Nanobody designs against a putative pre-16S rRNA nuclease from Pseudomonadota

Target sequence: MSLAAVPHLTAGLQTFLAFDFGLQRTGVATGNVLTRTATPQATIAATGDARLKAIELRIREWQPDALVVGIPFHPDGASHENTRRAQKFSRQLRARFGLKVFEVDERYSTTEALAGGAADADAASACIILEQFLRSLP

Starting nanobody: QVQLVESGGGLVQAGGSLRLSCAASGFTDRIYSMAWYRQAPGKEREWVAAIRIVVGITKYADSVKGRFTISRDNAKNTVYLQMNSLKPEDTAVYYCYVDTDDNYWGQGTQVTVSA

Modelled complex:
């Protein structure tokens, strides 16, 4: 048995679903490491277990290798209630689906997307979150 | 201690079949997926197939779709690679890979497909 790192063998992390968590709506985006771009997907307008079931359908559709969740903080880095809710959502995803979940600090990604109209904001925010994540990969 | 035990490699004629096994034990971290990679002489190691452990989703490289099937024993952390319609181009050392928060590799098993 051996432990080894080979850069091209991280191909097991090729495709992703990203989420912009909200209490009533969850923005969704897909993307991959080859293009390093995100494509918006239909927003999930469900809560509780119904949200997790909707996410399961998206996981089956897109077959992501890992998930990405944006985490909002106060500008100074302090946590607030939405910070804790998004982190809980991240833990729920990991527990329910057994996929790696990466968290993205939204302080460094949010200004461009939120300038869009309300109808586009969820998907645009998820795309920005995912593109920030993809840009951080080697 | 973590152990990966690969088996099932060997010599087979083109058109034949082999079934590889990888038994994983001793893991304390969550296993996200198990996969097979292969490396032919003088070439880089390439991904072949993967299975996501919890959701059961399988993925295949284009070069093996329709010929290879990855599966898992529900009672164990054991995955199989059923290789059908083998071609000389499939000749390689096949490695088991276990995806956790760390990376774990088996020692490999040789598959040789003769014309």
């Amino acid at each position: 048995m051996s432990l080894a790192a080979v850069p091209h063998l991280t191909a097991g992390l090729q495709t992703f679903l990203a989420f912009d968590f909200g209490l009533q709506r969850t923005g969704v985006a897909t993307g991959n490491v080859l293009t390093r771009t995100a494509t918006p997907q239909a927003t999930i307008a469900a809560t509780g277990d119904a949200r997790l079931k909707a996410i399961e359908l998206r996981i089956r559709e897109w077959q992501p290798d890992a998930l990405v969740v944006g985490i909002p903080f106060h500008p100074d880095g302090a946590s607030h209630e939405n910070t804790r809710r998004a982190q809980k959502f991240s833990r729920q995803l990991r527990a329910r689906f057994g996929l790696k979940v990466f968290e993205v600090d939204e302080r460094y990604s949010t200004t461009e997307a939120l300038a869009g109209g309300a109808a586009d904001a969820d998907a645009a925010s998820a795309c920005i979150i995912l593109e920030q994540f993809l840009r951080s990969l080697p | 201690q973590v152990q990966l035990v690969e088996s099932g490699g060997g010599l087979v004629q083109a058109g034949g079949s082999l079934r590889l096994s990888c038994a994983a034990s001793g893991f304390t971290d969550r296993i996200y997926s198990m996969a097979w990679y292969r490396q032919a002489p003088g070439k880089e190691r390439e991904w072949v197939a993967a299975i996501r452990i919890v959701v059961g989703i399988t993925k295949y490289a284009d070069s093996v779709k329709g010929r290879f099937t990855i599966s898992r024993d529900n009672a164990k952390n054991t995955v199989y690679l059923q290789m059908n319609s083998l071609k000389p181009e499939d000749t390689a050392v096949y490695y088991c890979y276990v995806d956790t928060d760390d990376n774990y590799w088996g020692q490999g098993t040789q598959v040789t497909v003769s014309a």

The site combines helical target residues (I59, R60, R94, F97) with neighbouring loops (Q63 to D65, G98 to K100). The starting binder meets it through CDR1 (R30, Y32), CDR2 (R52, V54, V55, I57, K59) and CDR3 (D99, T100). Numbering is sequential along each chain, not by an antibody scheme. All structures and binding changes here come from computation, not from experiment. Each design is compared with the template, the best design up to that point.

Design 1. As a result of V55F and T100W, predicted affinity falls sharply. In the template, binder V55 rests on target F97 and hydrogen bonds through its backbone to target R60, while the backbone of binder T100 bonds to target K100. The variant has no reliable pose. Either large ring could crowd the interface, but this pair cannot tell us which. Neither is kept.

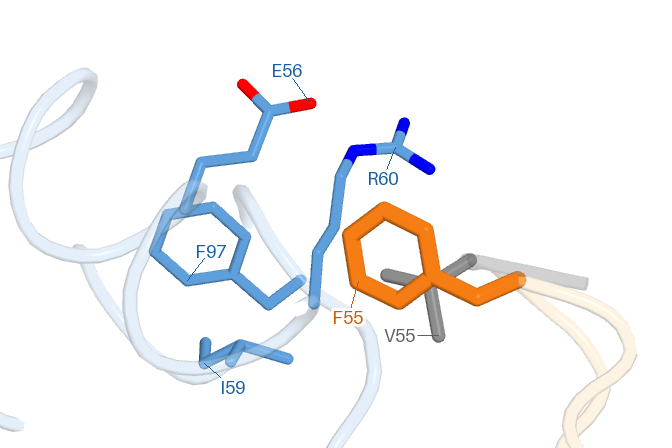
V55F near target I59, R60 and F97, with the old side chain gray, the new one orange and target residues blue. Here and below, any dashes link polar atoms that lie close in one sampled model; the text counts only contacts that most of the models share.

Design 2. If we introduce R30P, we see much looser predicted binding. Binder R30, in CDR1, lies against target G98, and with proline there the model cannot place the nanobody confidently. Proline restricts the backbone and lacks an amide hydrogen, so it may disturb the loop's shape. The template stands.

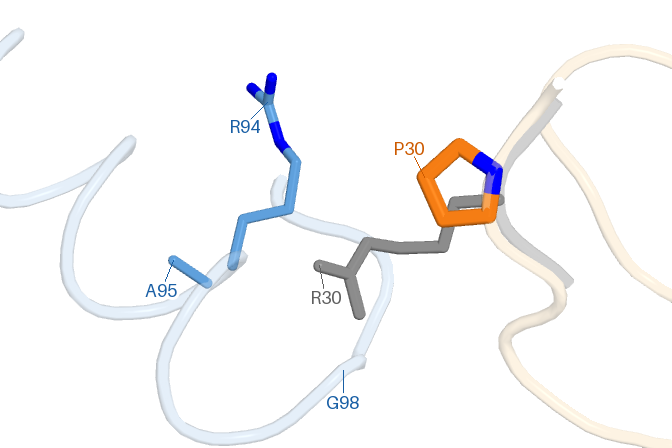
R30P beside target R94, A95 and G98.

Design 3. Predicted binding by the V55I and D99E variant surpasses that of the template. The pose shifts. Binder I55 keeps the backbone hydrogen bond to target R60 and the contact with F97, and now packs against R60 too. Binder E99 keeps the salt bridge to target K100 and adds packing against it. Each side chain gains a carbon, which plausibly improves its reach, though the credit cannot be divided here. Both mutations enter the template.

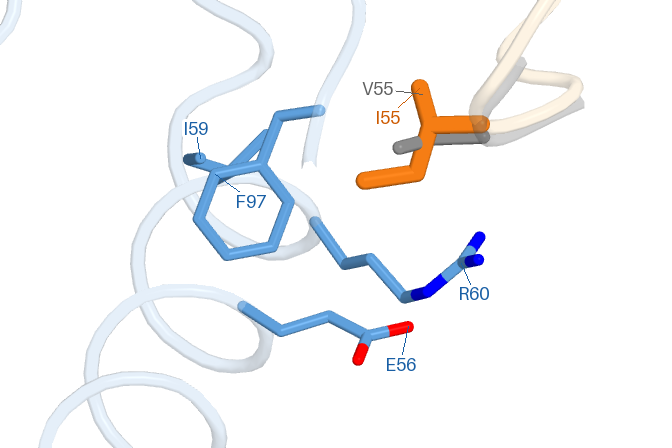
V55I with target E56, I59, R60 and F97.

Design 4. With V54F, predicted affinity drops steeply. Binder V54, in CDR2, sits against target F97 and G98, and the phenylalanine variant finds no dependable pose. Glycine has no side chain, so the valine lies close to the target's backbone, where a ring may not fit. Valine stays.

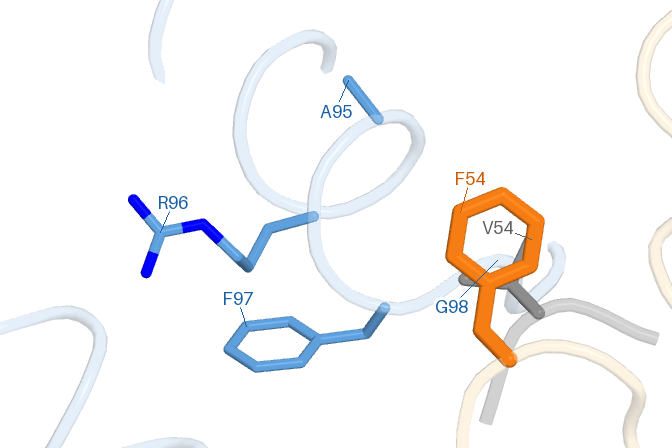
V54F next to target R96, F97 and G98.

Design 5. If we introduce V54A instead, modelled binding is again much looser, and the pose again uncertain. Alanine probably offers too little surface to cover target F97 and G98. With both a larger and a smaller residue faring badly, the position appears to need something close to valine's size and shape. The template is unchanged.

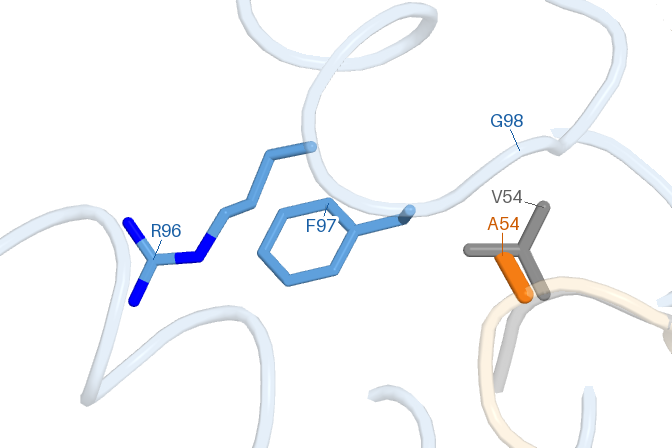
V54A next to target R96, F97 and G98.

Design 6. The R52K variant is predicted to bind more tightly than the template. Binder R52, in CDR2, packs against target D65 and L99 and forms a salt bridge with D65. Lysine keeps the packing but trades the bridge for a hydrogen bond to the D65 backbone. The pose shifts, and binder R30 regains contact with target G98. The slimmer side chain may let the surfaces settle together better. K52 is carried forward.

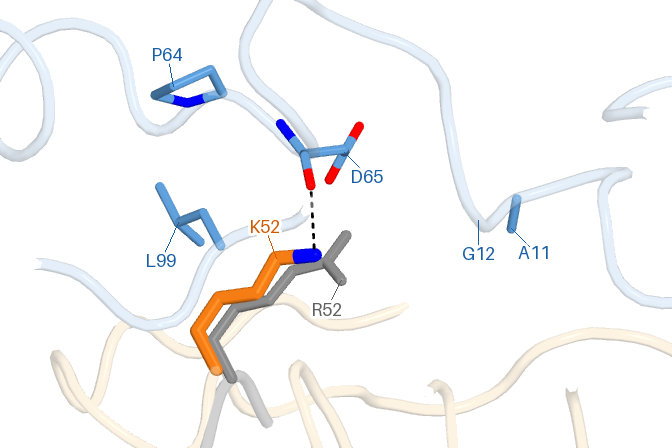
R52K among target P64, D65 and L99.

Design 7. As a result of I57V, predicted affinity decreases. Binder I57, in CDR2, touches target I59 and Q63, whereas the shorter valine reaches only Q63. The shifted pose adds hydrogen bonds from binder Y32 to target R94 and from binder Y37 to the backbone of target G12, but these apparently do not make up for the lost hydrophobic contact. Isoleucine stays.

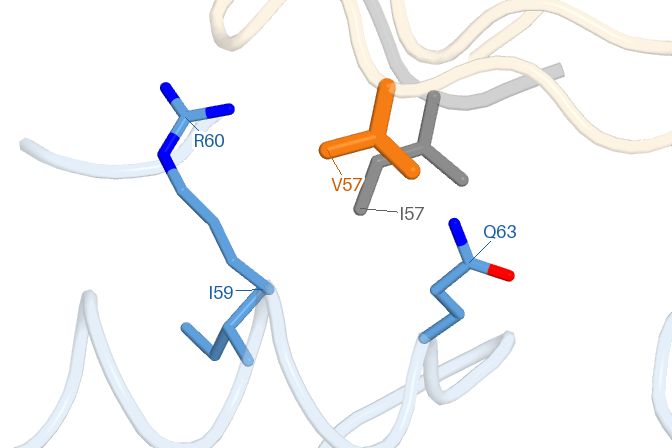
I57V facing target I59, R60 and Q63.

Design 8. If we introduce I55V and T100P, we see far looser predicted binding. Binder V55 keeps its backbone bond to target R60 and its contact with F97, but stops packing on R60. Binder P100 loses threonine's backbone bond to target K100 and makes no lasting contact. As the pose shifts, binder R30 leaves target G98, and binder Y32 leaves target L99 and K100. Proline may reshape CDR3 and displace the adjacent CDR1, though it is not tested alone. Both mutations are dropped.

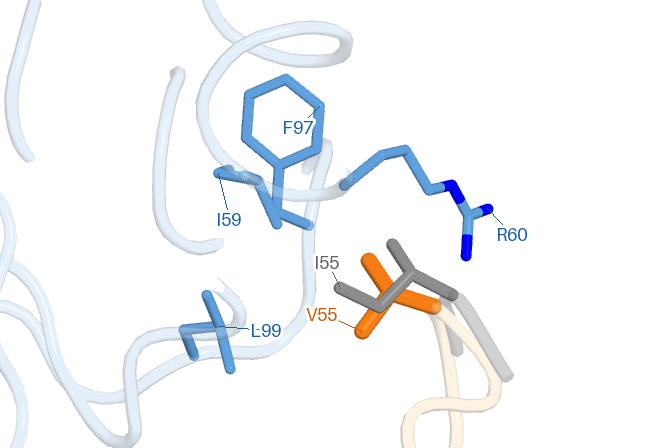
I55V with target I59, R60, F97 and L99.

Design 9. Predicted binding by the K52V variant trails that of the template by a wide margin. Valine still touches target L99 but loses both the packing on D65 and the hydrogen bond to its backbone, and binder R30 comes off target G98. The position seems to need a long side chain with a polar, positive tip, as both lysine and arginine have. K52 remains.

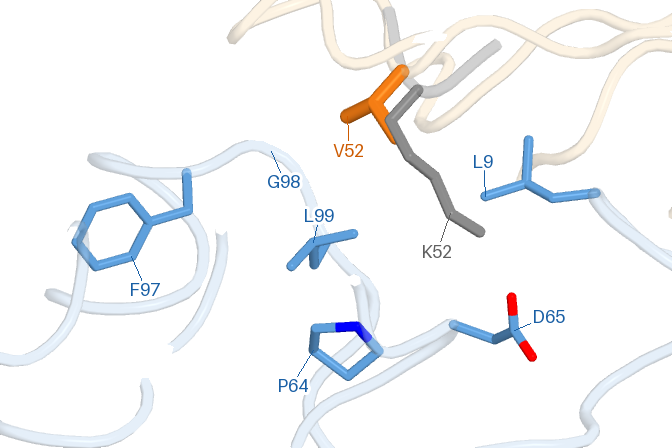
K52V among target P64, D65, F97 and L99.

Design 10. With Y97A and T100K, both in CDR3, predicted affinity falls sharply. In the template, binder Y97 only grazes target H8, and binder T100 bonds through its backbone to target K100. The variant has no trustworthy pose. A lysine near target K100 could be repelled, or alanine could leave the loop poorly supported, and the two effects cannot be separated. Neither is kept.

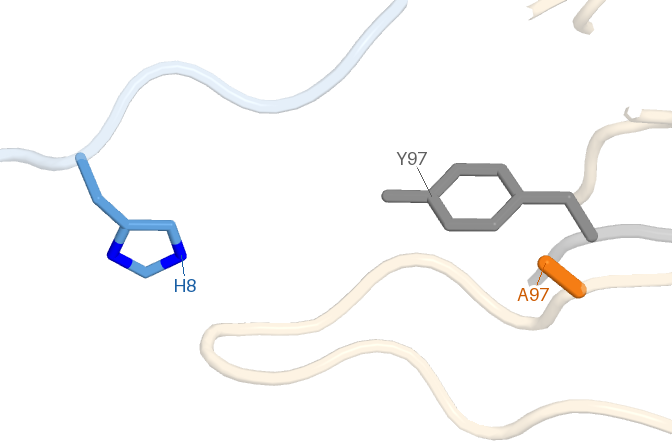
Y97A near target H8.

Design 11. If we introduce T100W alone, modelled binding is far looser. The backbone hydrogen bond to target K100 disappears, the tryptophan only brushes that residue, and binder R30 loses target G98. The large ring apparently finds nothing to fill. This mutation could account for design 1, although the template has since changed, so V55F remains unjudged. T100 stays.

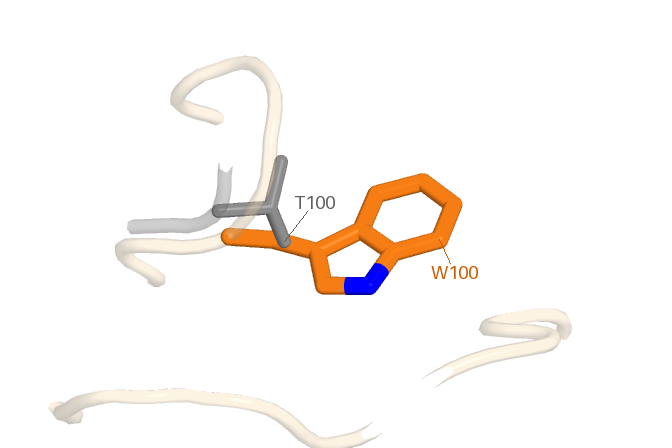
T100W, with no target residue close enough to be drawn.

Design 12. The Y32R and K59Y variant is predicted to bind far more weakly than the template. Binder Y32 lies across target R94, G98, L99 and K100. Binder K59 packs on target Q63, bonds to its backbone and forms a salt bridge with D65. No convincing pose emerges after the change. Arginine would put positive charge beside target R94 and K100, and tyrosine cannot form the salt bridge, so either could be responsible. Both are discarded.

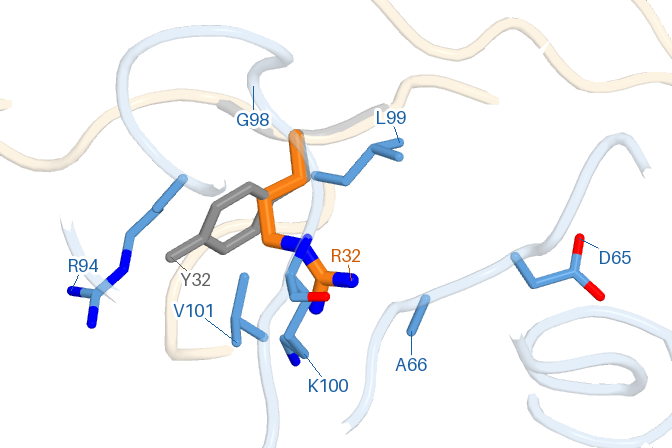
Y32R laid onto the earlier design's pose, with target R94, G98, L99 and K100.

Design 13. With I55V and Y97R, predicted affinity holds. Valine again gives up packing on target R60 while keeping the backbone bond and the F97 contact. Binder R97 loses tyrosine's faint contact with target H8, and in the shifted pose binder K59 gains a hydrogen bond to target T15. Valine thus looks tolerable at 55, which points to T100P as the likelier cause of the loss in design 8. The template is retained.

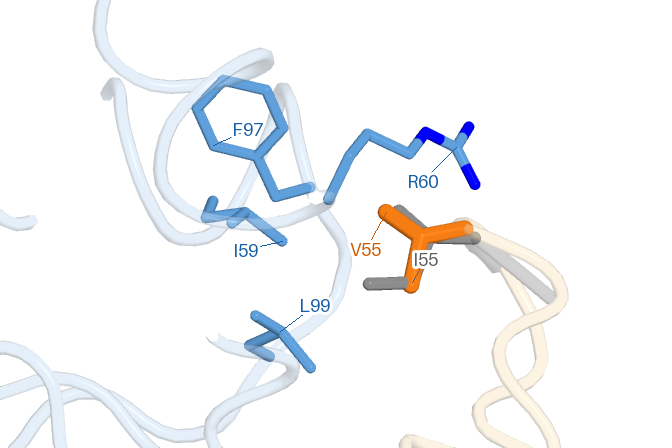
I55V beside target I59, R60, F97 and L99.

Design 14. If we introduce R30L, we see tighter predicted binding. Binder R30 lay on target G98, whereas leucine packs against target R94. That arginine also gains a hydrogen bond from binder Y32 and a salt bridge with binder D101, while the backbone bond from binder T100 to target K100 is lost. Removing a nearby positive charge without constraining the backbone, as proline would, plausibly lets the binder close around R94. L30 joins the template.

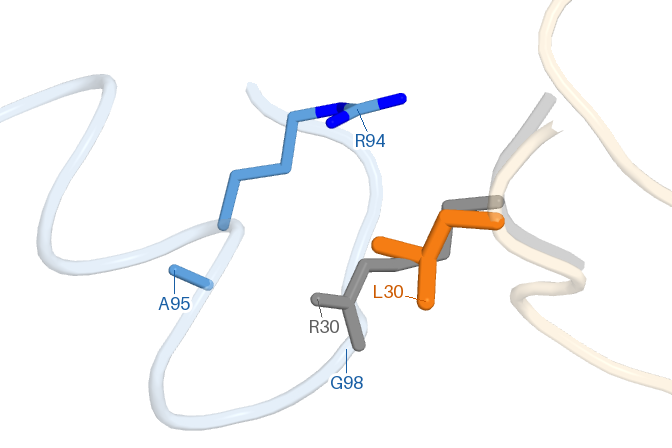
R30L beside target R94, A95 and G98.

Design 15. Predicted binding by the I55Q and K59H variant falls far short of the template's. Binder I55 now packs on target F97 and L99 and bonds through its backbone to R60, and glutamine exchanges all this for a hydrogen bond to the F97 backbone. Binder H59 loses lysine's hold on target Q63 and only skims D65, which forms a salt bridge with binder K52 instead. Lost hydrophobic packing and lost charge pairing may both contribute. Neither mutation is kept.

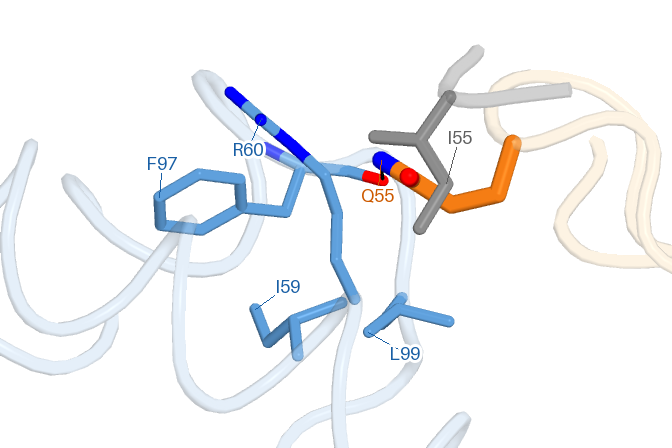
I55Q with target I59, R60, F97 and L99.

Design 16. As a result of D29N and I57R, predicted affinity decreases greatly. Binder position 29, in CDR1, has no stable target contact before or after. Binder R57 stays on target Q63 and gains a salt bridge with D65 and hydrogen bonds to the backbones of Q63 and P64, but leaves target I59. The pose shifts, binder I55 loses its bond to target R60, and binder K59 loses Q63. Arginine is the likelier cause, as it seems to compete for partners K59 already has. Both are dropped.

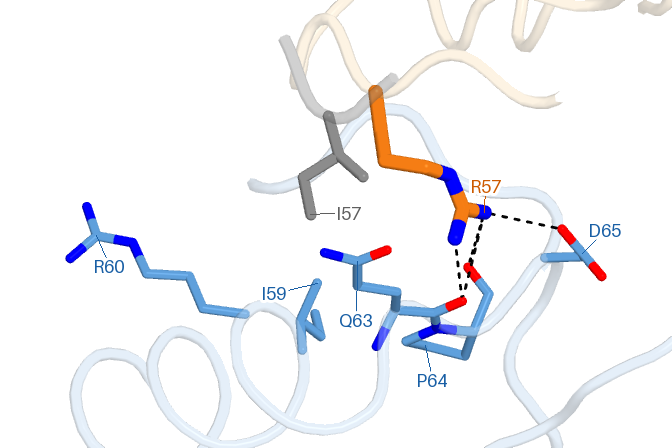
I57R among target I59, Q63, P64 and D65.

Design 17. If we introduce D29E and Y97Q, predicted binding stays steady. Neither binder position holds a lasting contact with the target, in the template or in the variant. These substitutions probably matter little because they fall outside the working interface. The template is unchanged.

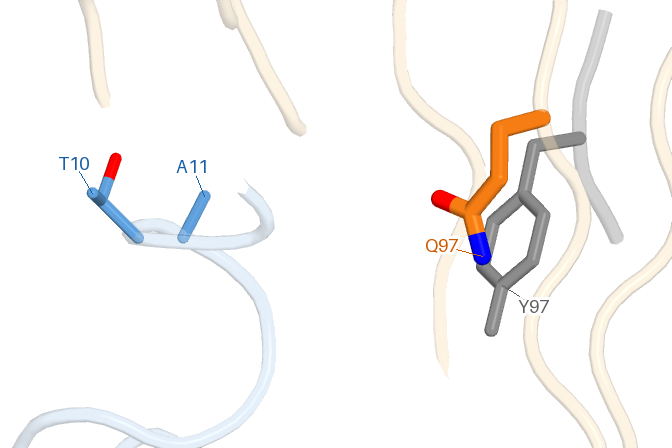
Y97Q near target T10 and A11.

Design 18. Predicted binding by the Y32M variant trails that of the template. Binder Y32 hydrogen bonds to target R94 and packs on R94, L99 and K100. Methionine still touches R94 and K100 and picks up G98, but loses L99 and the hydrogen bond. Binder E99 gains a salt bridge with target K100, which apparently does not replace what the ring and hydroxyl provide. Tyrosine stays.

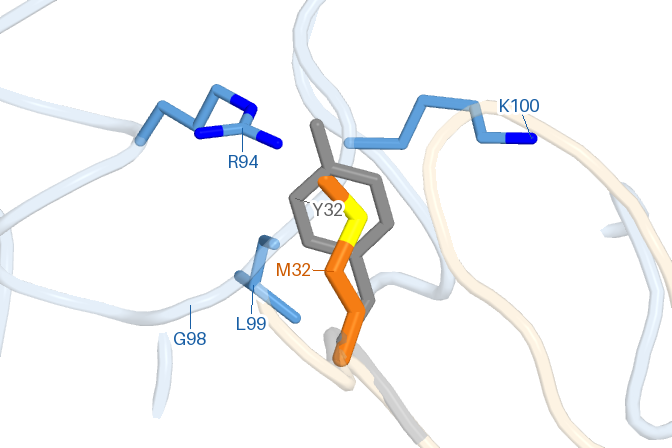
Y32M against target R94, G98, L99 and K100.

The best design overall is design 14, which carries R30L, R52K, V55I and D99E. It has a confidently modelled interface and is predicted to bind far better than the starting nanobody.

Final sequence: QVQLVESGGGLVQAGGSLRLSCAASGFTDLIYSMAWYRQAPGKEREWVAAIKIVIGITKYADSVKGRFTISRDNAKNTVYLQMNSLKPEDTAVYYCYVETDDNYWGQGTQVTVSA

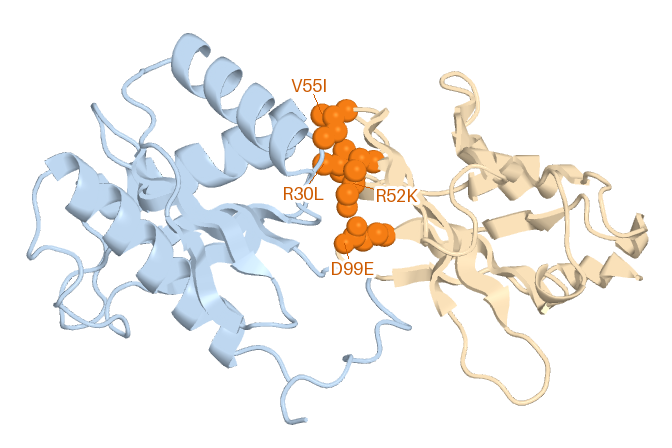
The whole final complex, with the target pale blue, the binder pale orange and the side chains that differ from the start as orange spheres.

The predictions favor a binder whose CDR2 covers the target's hydrophobic patch with closely fitted aliphatic residues: valine at 54 against target F97 and G98, isoleucine or valine at 55 against F97 with a backbone bond to R60, and isoleucine at 57 against target I59. Beside this patch they favor lysines at binder 52 and 59, the first bonding to the backbone of target D65 and the second pairing with its charge. Around target R94 they favor leucine at binder 30 and tyrosine at 32. Binder D101 pairs with R94 and framework W105 rests on target L9, though neither is varied.

The predictions argue against phenylalanine or alanine at binder 54, valine at 52 or 57, methionine at 32, proline at 30 and tryptophan at 100. Proline at 100 and arginine at 57 are suspect too, but are tested only in pairs. Binder 29 and 97 appear to tolerate some polar substitutions. Added salt bridges and hydrogen bonds do not compensate in the models when they come at the cost of close packing.